# Side-chain changes in an antibody Fv directed at a phage tail assembly protein

The target was a phage tail assembly protein from Enterobacteriaceae, possibly a single domain of it: MNKENVVTLDKPVVRGEQIIDQVTLMKPTAGTLRGVSLAAVANAEVDALIKVLPRMTAPMLTEQELAALELPDLVALAGKVVGFLSPSSAQ

The starting binder was an antibody Fv: VH: EVQLLESGGGLVQPGGSLRLSCAASGITFDDSSRMYWVRQAPGKGLEWIGSIRTGSGSTTYYADSAKGRFTISRDNSKNTLYLQMNSLRAEDTAVYYCARGRPGSHLFIGLWGQGTLVTVSS VL: DIQMTQSPSSLSASVGDRVTITCQASESVKYALLAWYQQKPGKAPKLLIYRANILQSGVPSRFSGSGSGTDFTLTISSLQPEDFATYYCQQYDIDSGLRWTFGGGTKVEIK

Here is the predicted structure of the unmutated complex.
């Protein structure tokens, strides 16, 4: 995995005893975005991000966990998602 | 072989300003990094001053002792972290450490710089 | 803010002794988000233990951590001459403020 695609979370996601304080974003394909508007993802719309991020985070974050994120953490994740839509970041 | 090197410390009068720098080598600042400023007054314990996630959408957090007076920033193209200190007081006299979160457990500090001394005195 | 109180503030012990240092939080430190650092005179601190009981790579196994909630302990099972240092706990407050707090430190002196 590319270390440039790792995002540290200011407020970790908690699953019982497990603490998830960072996630890796996997490069999406068209299949990753199926059923979600490309324009909504490109505009970083919260509903679109919550739907696509479970398909592209390792460890996988659920929609419920994503909906509970602090806003700065969601913004950091959104920045990576939108960055994958740029030809320069794909290199 | 990752190293952090602070600079910019020195003597400054109360009410003055000073900017500290922290040059990082052997790493690249990105969204996987969390950086810290921690200070230690002579003969005293460690005090967290603030932290920043380096990357787009970065967020800064400050201790109450620093809020409104200190600003953490970075220049990822230079792999450099900054601490701008304004309205300095005698109690700000300390060694200031730059530090990096532990890879995989970034809420804990895995790497510390050597420190730079700031003395606030008339 | 969660306040961290370390005890004792200093202690003297002989090589080979078992040394116990405690850190008490004013409120529960959730999910064991607590670390221990060692600082030798004139040097920057060094991470020993994170998540209360996980030993950092390269740290001797004579160091161990335990505890949960408000009470945490660093133990050195057989004190060595190189363990002369000051030890600090540090917590991260996940619920309010997203803040880091250090304890006041414990100085360990070798007799």
């Amino acid at each position: 995995m590319n270390k440039e695609n790792v995002v540290t979370l200011d407020k970790p996601v908690v699953r019982g005893e497990q603490i998830i304080d960072q996630v890796t974003l996997m490069k999406p394909t068209a299949g990753t975005l199926r059923g979600v508007s490309l324009a909504a993802v490109a505009n970083a719309e919260v509903d679109a991000l919550i739907k696509v991020l479970p398909r592209m985070t390792a460890p996988m974050l659920t929609e419920q966990e994503l909906a509970a994120l602090e806003l700065p953490d969601l913004v950091a994740l959104a920045g990576k998602v939108v960055g994958f839509l740029s030809p320069s970041s794909a290199q | 072989e990752v190293q952090l090197l602070e600079s910019g410390g020195g003597l400054v009068q109360p009410g003055g300003s000073l900017r500290l720098s922290c040059a990082a080598s052997g790493i690249t600042f990105d969204d996987s990094s969390r950086m810290y400023w921690v200070r230690q007054a002579p003969g005293k314990g460690l005090e967290w001053i603030g932290s920043i996630r380096t990357g787009s959408g970065s967020t800064t957090y400050y201790a109450d002792s620093a809020k409104g007076r200190f600003t953490i920033s970075r220049d990822n193209s230079k792999n450099t972290l900054y601490l701008q200190m304004n309205s300095l007081r005698a109690e700000d006299t300390a060694v200031y450490y730059c530090a990096r979160g532990r890879p995989g457990s970034h809420l804990f500090i895995g790497l510390w710089g050597q420190g730079t001394l700031v003395t606030v005195s008339s | 803010d969660i306040q961290m109180t370390q005890s004792p503030s200093s202690l003297s012990a002989s090589v080979g002794d078992r040394v116990t240092i405690t850190c008490q939080a004013s409120e529960s430190v959730k999910y064991a988000l607590l670390a221990w650092y060692q600082q030798k005179p004139g040097k920057a601190p060094k991470l020993l233990i994170y998540r209360a009981n996980i030993l950092q790579s390269g740290v001797p196994s004579r160091f161990s951590g335990s505890g949960s909630g408000t009470d945490f302990t660093l133990t050195i099972s057989s004190l060595q001459p190189e363990d002369f240092a000051t030890y600090y706990c540090q917590q991260y407050d996940i619920d309010s403020g997203l803040r880091w707090t250090f304890g006041g430190g414990t100085k360990v002196e070798i007799k």

Numbering is sequential along each chain, and binder residues are marked VH or VL. All structures and binding outcomes were computed, and none was measured.

The site comprised the target's N-terminal strands and loops, around Val6 to Gln22, and a helical surface from Pro72 to Lys80. CDR-H1 lay along target Val6 to Thr8, while CDR-H2 spanned target Asp10 and Asp73. CDR-H3 met target Asp21 and Gln22, and the VL loops reached target residues between Asp10 and Ile19.

## 1. VH Gly57Asp

VH Gly57Asp, in CDR-H2, left predicted binding about the same, so the starting design remained the current lead. Glycine had made no steady contact, and aspartate only grazed target Pro72 and Val75. These nonpolar residues probably offered little to a carboxylate.

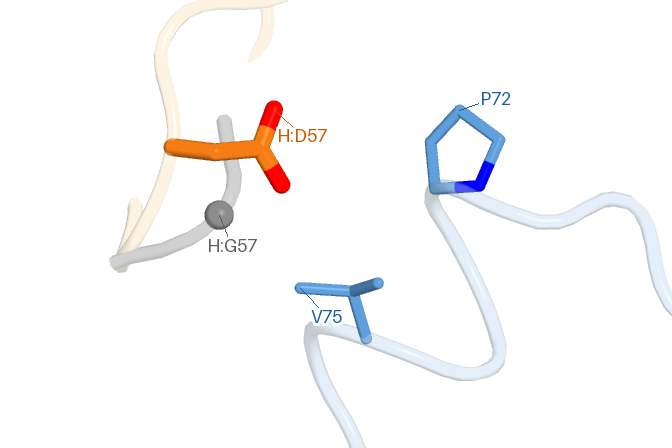
VH Gly57Asp beside target Pro72 and Val75, with the old side chain in gray, the new one in orange and target residues in blue. Here and below, any dashes link polar atoms that lie close in one sampled model; the text follows the consensus of the predictions, so the two can differ.

## 2. VH Ser105Phe

The CDR-H3 change VH Ser105Phe gave a comparable predicted binder and was not kept. Serine had brushed target Asp21, whereas the phenyl ring rested against both target Ile19 and Asp21. A backbone hydrogen bond between VH Ser32 and target Val6 was lost, perhaps offsetting the added packing.

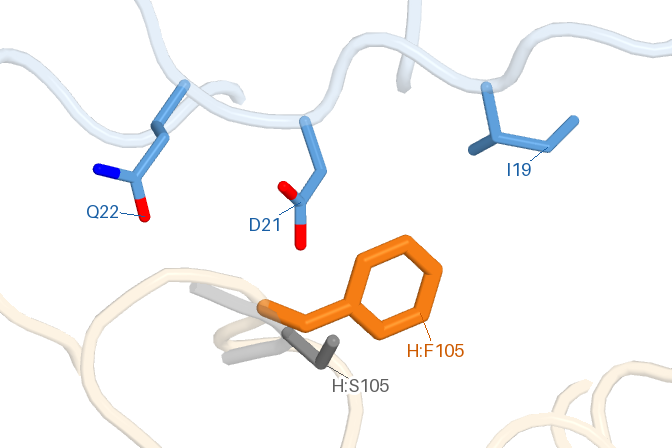
VH Ser105Phe with target Ile19, Asp21 and Gln22.

## 3. VH Gly57Val

With VH Gly57Val, the design was a better predicted binder and became the current lead. Where glycine had lacked a steady partner, valine sat against target Pro72, Val75 and Ala76. Since aspartate had brought no gain here, the benefit plausibly came from covering this nonpolar helical patch with a hydrophobic side chain.

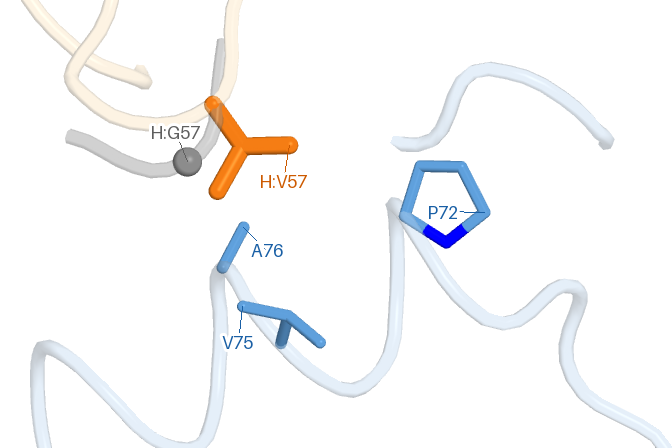
VH Gly57Val with target Pro72, Val75 and Ala76.

## 4. VH Arg53Lys

VH Arg53Lys, in CDR-H2, produced a poorer predicted binder and was discarded. Lysine preserved the salt bridges to target Asp10 and Asp73 and the hydrogen bond to the target Thr8 backbone, but lost the bond to the target Pro72 backbone. Packing against target Asp10 also shifted from VH Arg34 to the lysine and VH Thr59. Positive charge alone seemed insufficient to replace arginine's broad guanidinium group.

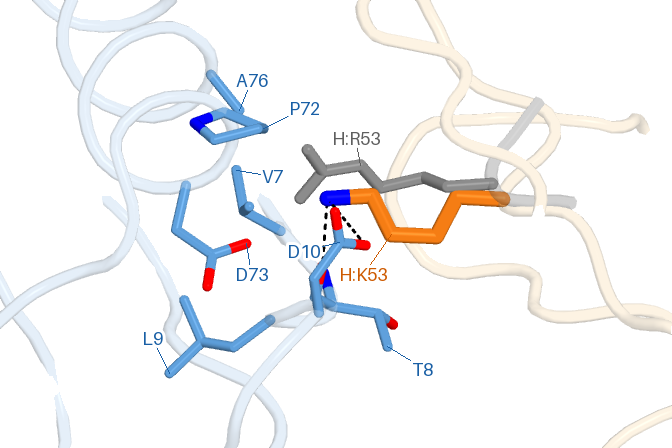
VH Arg53Lys among target residues including Thr8, Asp10, Pro72 and Asp73.

## 5. VH Ser32Asp

The design carrying VH Ser32Asp in CDR-H1 was a poorer predicted binder than the current lead. Serine had paired its backbone with that of target Val6. Aspartate still touched that residue but bonded through its backbone to target Thr8 instead. Neighbouring VH Asp31 lost its backbone pairing with target Thr8 and its packing against target Val7 and Lys80, suggesting that the loop now fitted the strand less well.

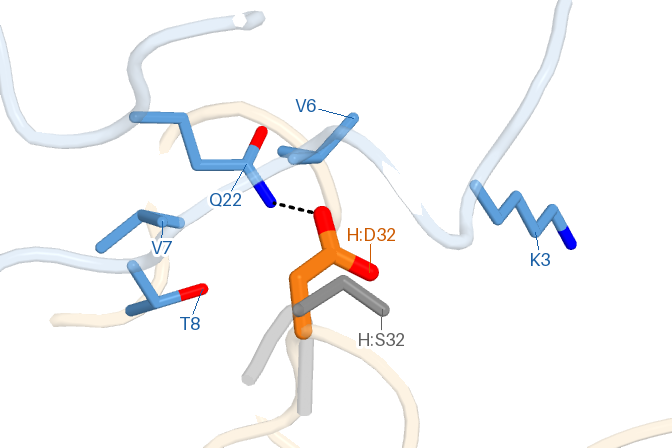
VH Ser32Asp with target Lys3, Val6, Val7, Thr8 and Gln22.

## 6. VH Thr28Ser, Asp30Glu and His106Gln

Together, VH Thr28Ser and Asp30Glu in CDR-H1 and VH His106Gln in CDR-H3 yielded a better predicted binder, and all three joined VH Val57 in the current lead. Neither residue at VH position 28 made steady contact, and VH Glu30 gave up the aspartate's glancing contacts with target Lys3 and Glu4. VH Gln106 kept the packing against target Thr8 and its own backbone bond to target Asp21. It added contact with target Gln22 but lost histidine's bonds to the backbones of target Leu9 and Asp21.

Nearby, VH Ser32 gained contacts with target Val7 and Thr8, while VH Asp31 traded contacts at target Val7, Thr8 and Lys80 for one with target Lys3. No single change could be credited with the improvement.

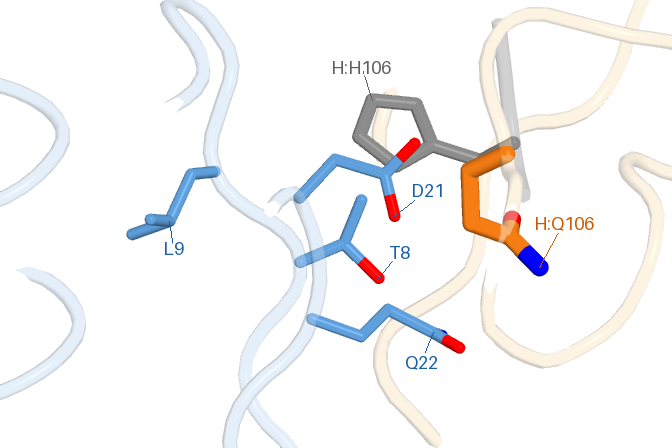
VH His106Gln with target Thr8, Leu9, Asp21 and Gln22.

## 7. VL Tyr92His

A poorer predicted binder resulted from VL Tyr92His in CDR-L3, and tyrosine was retained. Its marginal contact with target Asp10 disappeared with histidine. Elsewhere, the VH Ser33 backbone lost a hydrogen bond to target Thr8, although VH Arg34 and VL Ile94 gained contacts with target Asp10 and Pro12, respectively. These mixed shifts did not clearly explain the decline.

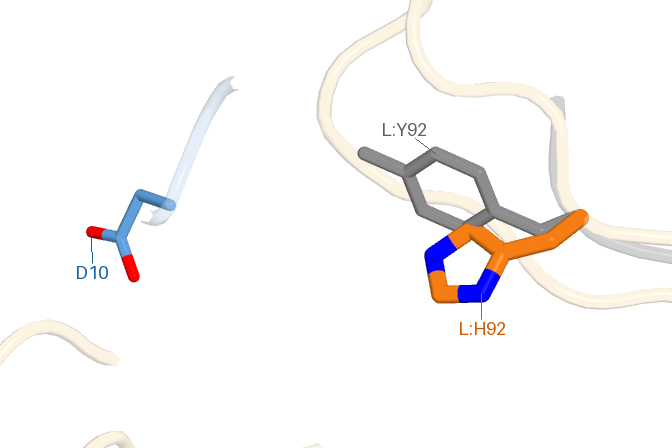
VL Tyr92His beside target Asp10.

## 8. VH Gln106Arg

VH Gln106Arg made the design a poorer predicted binder and was dropped. Like glutamine, arginine lay against target Thr8 and Gln22 and bonded through its backbone to target Asp21. However, backbone hydrogen bonds from VH Ser32 to target Gln22 and from VH Ser33 to target Thr8 were lost. The longer, charged side chain may have disturbed CDR-H1, which shared these partners.

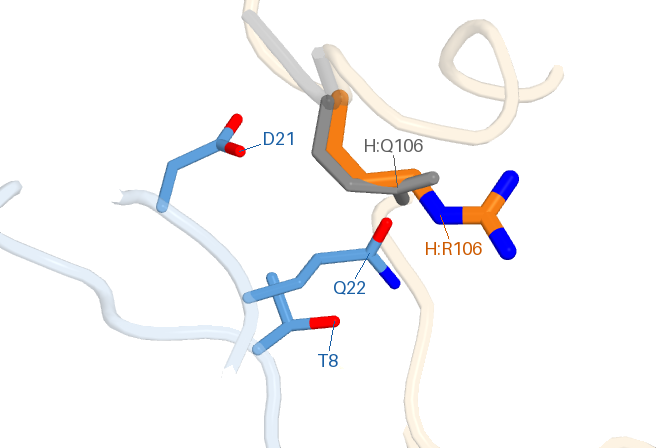
VH Gln106Arg with target Thr8, Asp21 and Gln22.

## 9. VH Arg53Lys

Applied to the lead from design 6, VH Arg53Lys again gave a poorer predicted binder. This time both residues made the same kinds of contact with target Thr8, Asp10 and Asp73, and only the VH Ser33 backbone bond to target Thr8 was lost. The missing bond to target Pro72 in design 4 therefore could not explain both results. Arginine's reach and hydrogen-bond geometry offered a more plausible common reason.

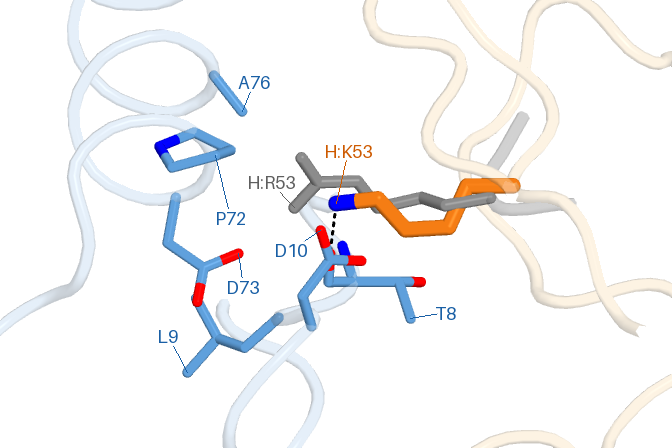
VH Arg53Lys near target residues including Thr8, Asp10 and Asp73.

## 10. VH Ser32Asp

On this same lead, VH Ser32Asp made little difference to predicted binding and was not adopted. Aspartate reproduced most of serine's contacts with target Val7, Thr8 and Gln22, apart from a side-chain hydrogen bond to Thr8. VH Ser33 also lost its bond to target Thr8, while VH Asp31 gained one to the target Glu4 backbone. The contrast with design 5 suggested that tolerance for aspartate depended on how the surrounding loop sat.

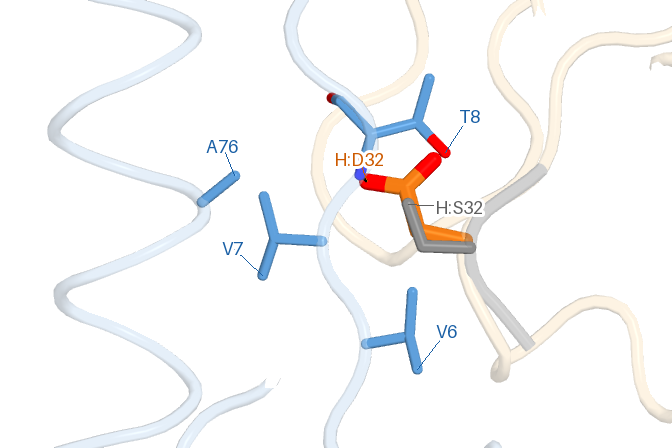
VH Ser32Asp with target Val6, Val7, Thr8 and Ala76.

## 11. VH Val57Tyr

VH Val57Tyr gave a predicted binder on a par with the current lead, so valine stayed. In this lead valine contacted target Val75 and Ala76, and tyrosine reached target Pro72 as well. The patch appeared to accept either an aliphatic or an aromatic surface without rewarding extra size.

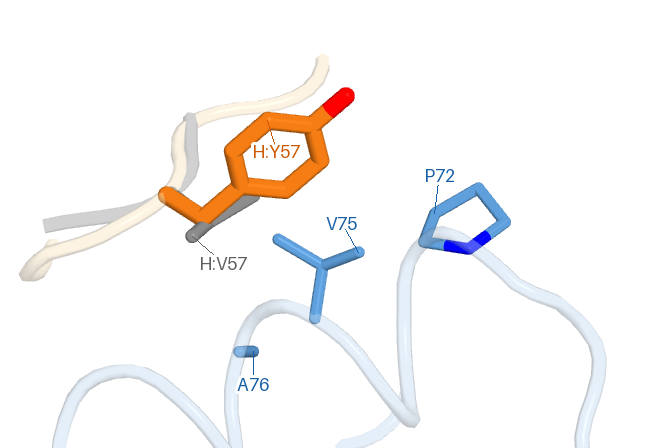
VH Val57Tyr with target Pro72, Val75 and Ala76.

## 12. VH Ser33Tyr

The CDR-H1 change VH Ser33Tyr produced a better predicted binder, which became the current lead. Serine had contributed only a backbone hydrogen bond to target Thr8. Tyrosine instead leaned against target Val6 and hydrogen-bonded to target Glu4, a pairing suited to a nonpolar ring tipped with a hydroxyl.

VH Glu30 also gained a salt bridge with target Lys3, and VH Asp31 bonded to the backbones of target Glu4 and Asn5. This broader hold on the N-terminal segment probably outweighed the loss of a hydrogen bond between VH Ser32 and target Thr8.

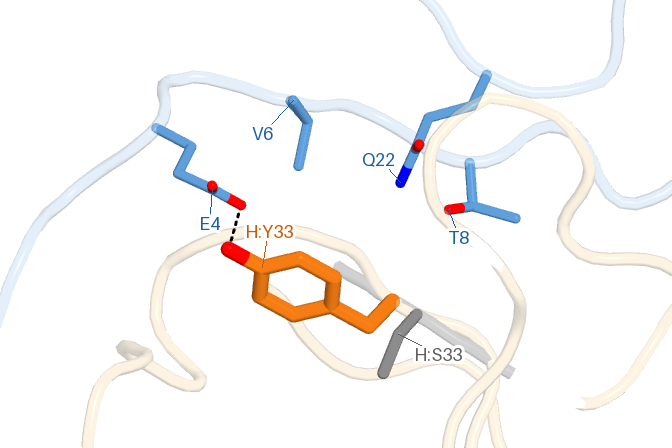
VH Ser33Tyr with target Glu4, Val6, Thr8 and Gln22.

## 13. VH Arg53Phe

With VH Arg53Phe, the design was a far poorer predicted binder and was rejected. The complex could not be modelled reliably, leaving its contacts unknown. Arginine had bridged target Asp10 and Asp73 and bonded to the target Thr8 backbone. A phenyl ring lacks both charge and hydrogen-bond donors, which likely explained why it fared so badly.

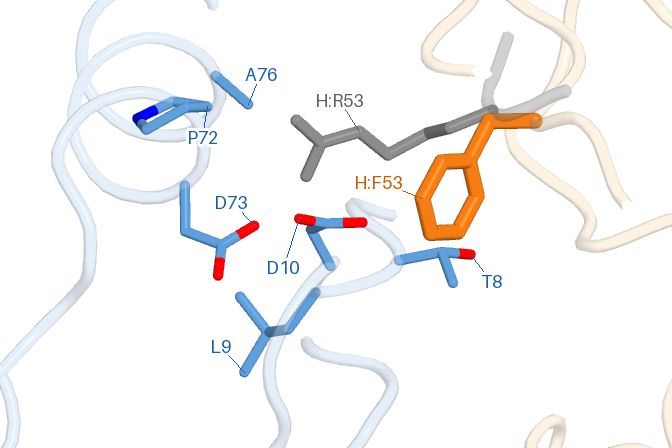
VH Arg53Phe with target residues including Thr8, Asp10 and Asp73.

## 14. VH Thr59Tyr

VH Thr59Tyr, in CDR-H2, gave a much poorer predicted binder, and threonine was kept. Threonine had hydrogen-bonded to target Asp10, whereas tyrosine did so through its backbone and lay against target Pro72. VH Arg34 and Leu107 gained contacts, but VH Glu30 lost its salt bridge to target Lys3 and VH Asp31 lost contacts with target Glu4 and Asn5. The bulky ring may have shifted the binder, loosening CDR-H1.

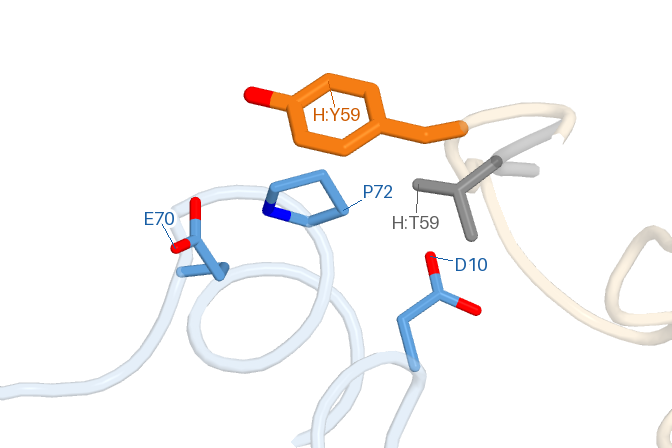
VH Thr59Tyr with target Asp10, Glu70 and Pro72, the old binder superimposed on the new pose.

## 15. VH Glu30Val, VH Arg34Gly and VL Ile94Met

Combining VH Glu30Val and Arg34Gly in CDR-H1 with VL Ile94Met in CDR-L3 made a far poorer predicted binder, and none was carried forward. No dependable binding arrangement emerged. In the current lead, VH Glu30 had engaged target Lys3 and Lys80, and VL Ile94 had only skimmed target Val14. VH Arg34 had touched target Thr8, bonded to the target Leu9 backbone and formed a salt bridge with target Asp10. Removing the charged side chains was a plausible cause, although the individual effects could not be separated.

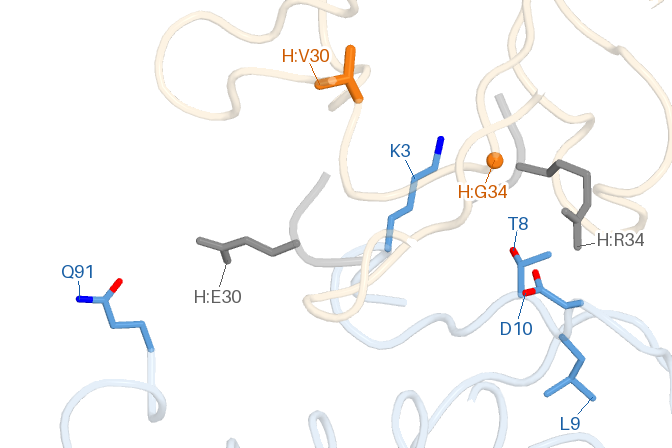
VH Arg34Gly and Glu30Val with target Lys3, Thr8, Leu9, Asp10 and Gln91.

## The resulting design and the target's preferences

Design 12 was the best overall: VH: EVQLLESGGGLVQPGGSLRLSCAASGISFEDSYRMYWVRQAPGKGLEWIGSIRTGSVSTTYYADSAKGRFTISRDNSKNTLYLQMNSLRAEDTAVYYCARGRPGSQLFIGLWGQGTLVTVSS VL: DIQMTQSPSSLSASVGDRVTITCQASESVKYALLAWYQQKPGKAPKLLIYRANILQSGVPSRFSGSGSGTDFTLTISSLQPEDFATYYCQQYDIDSGLRWTFGGGTKVEIK

It carried VH Thr28Ser, Asp30Glu, Ser33Tyr, Gly57Val and His106Gln. It was a far better predicted binder than the starting design, and its interface was modelled with confidence.

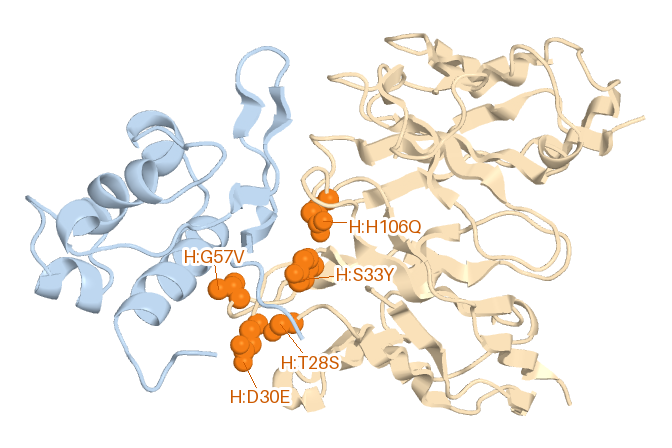
The final complex, with the target in pale blue, the binder in pale orange and side chains that differ from the start as orange spheres.

The predictions favored an interface carried mainly by VH, with Arg34 and Arg53 facing target Asp10 and VH Arg53 also reaching target Asp73. They favored tyrosine at VH position 33, against target Glu4 and Val6, and nonpolar surface at VH position 57, where valine sufficed to cover the helical patch. In the best model, acidic VH Glu30 and Asp31 paired with target Lys3 and Lys80, small VH Ser32 followed the strand, and neutral VH Gln106 lay beside target Thr8 and Gln22.

The predictions disfavored replacing VH Arg53 even with lysine, placing tyrosine at VH position 59, arginine at VH position 106 or histidine at VL position 92, and the combination that removed the charges at VH positions 30 and 34. Aspartate at VH position 32 was at best tolerated.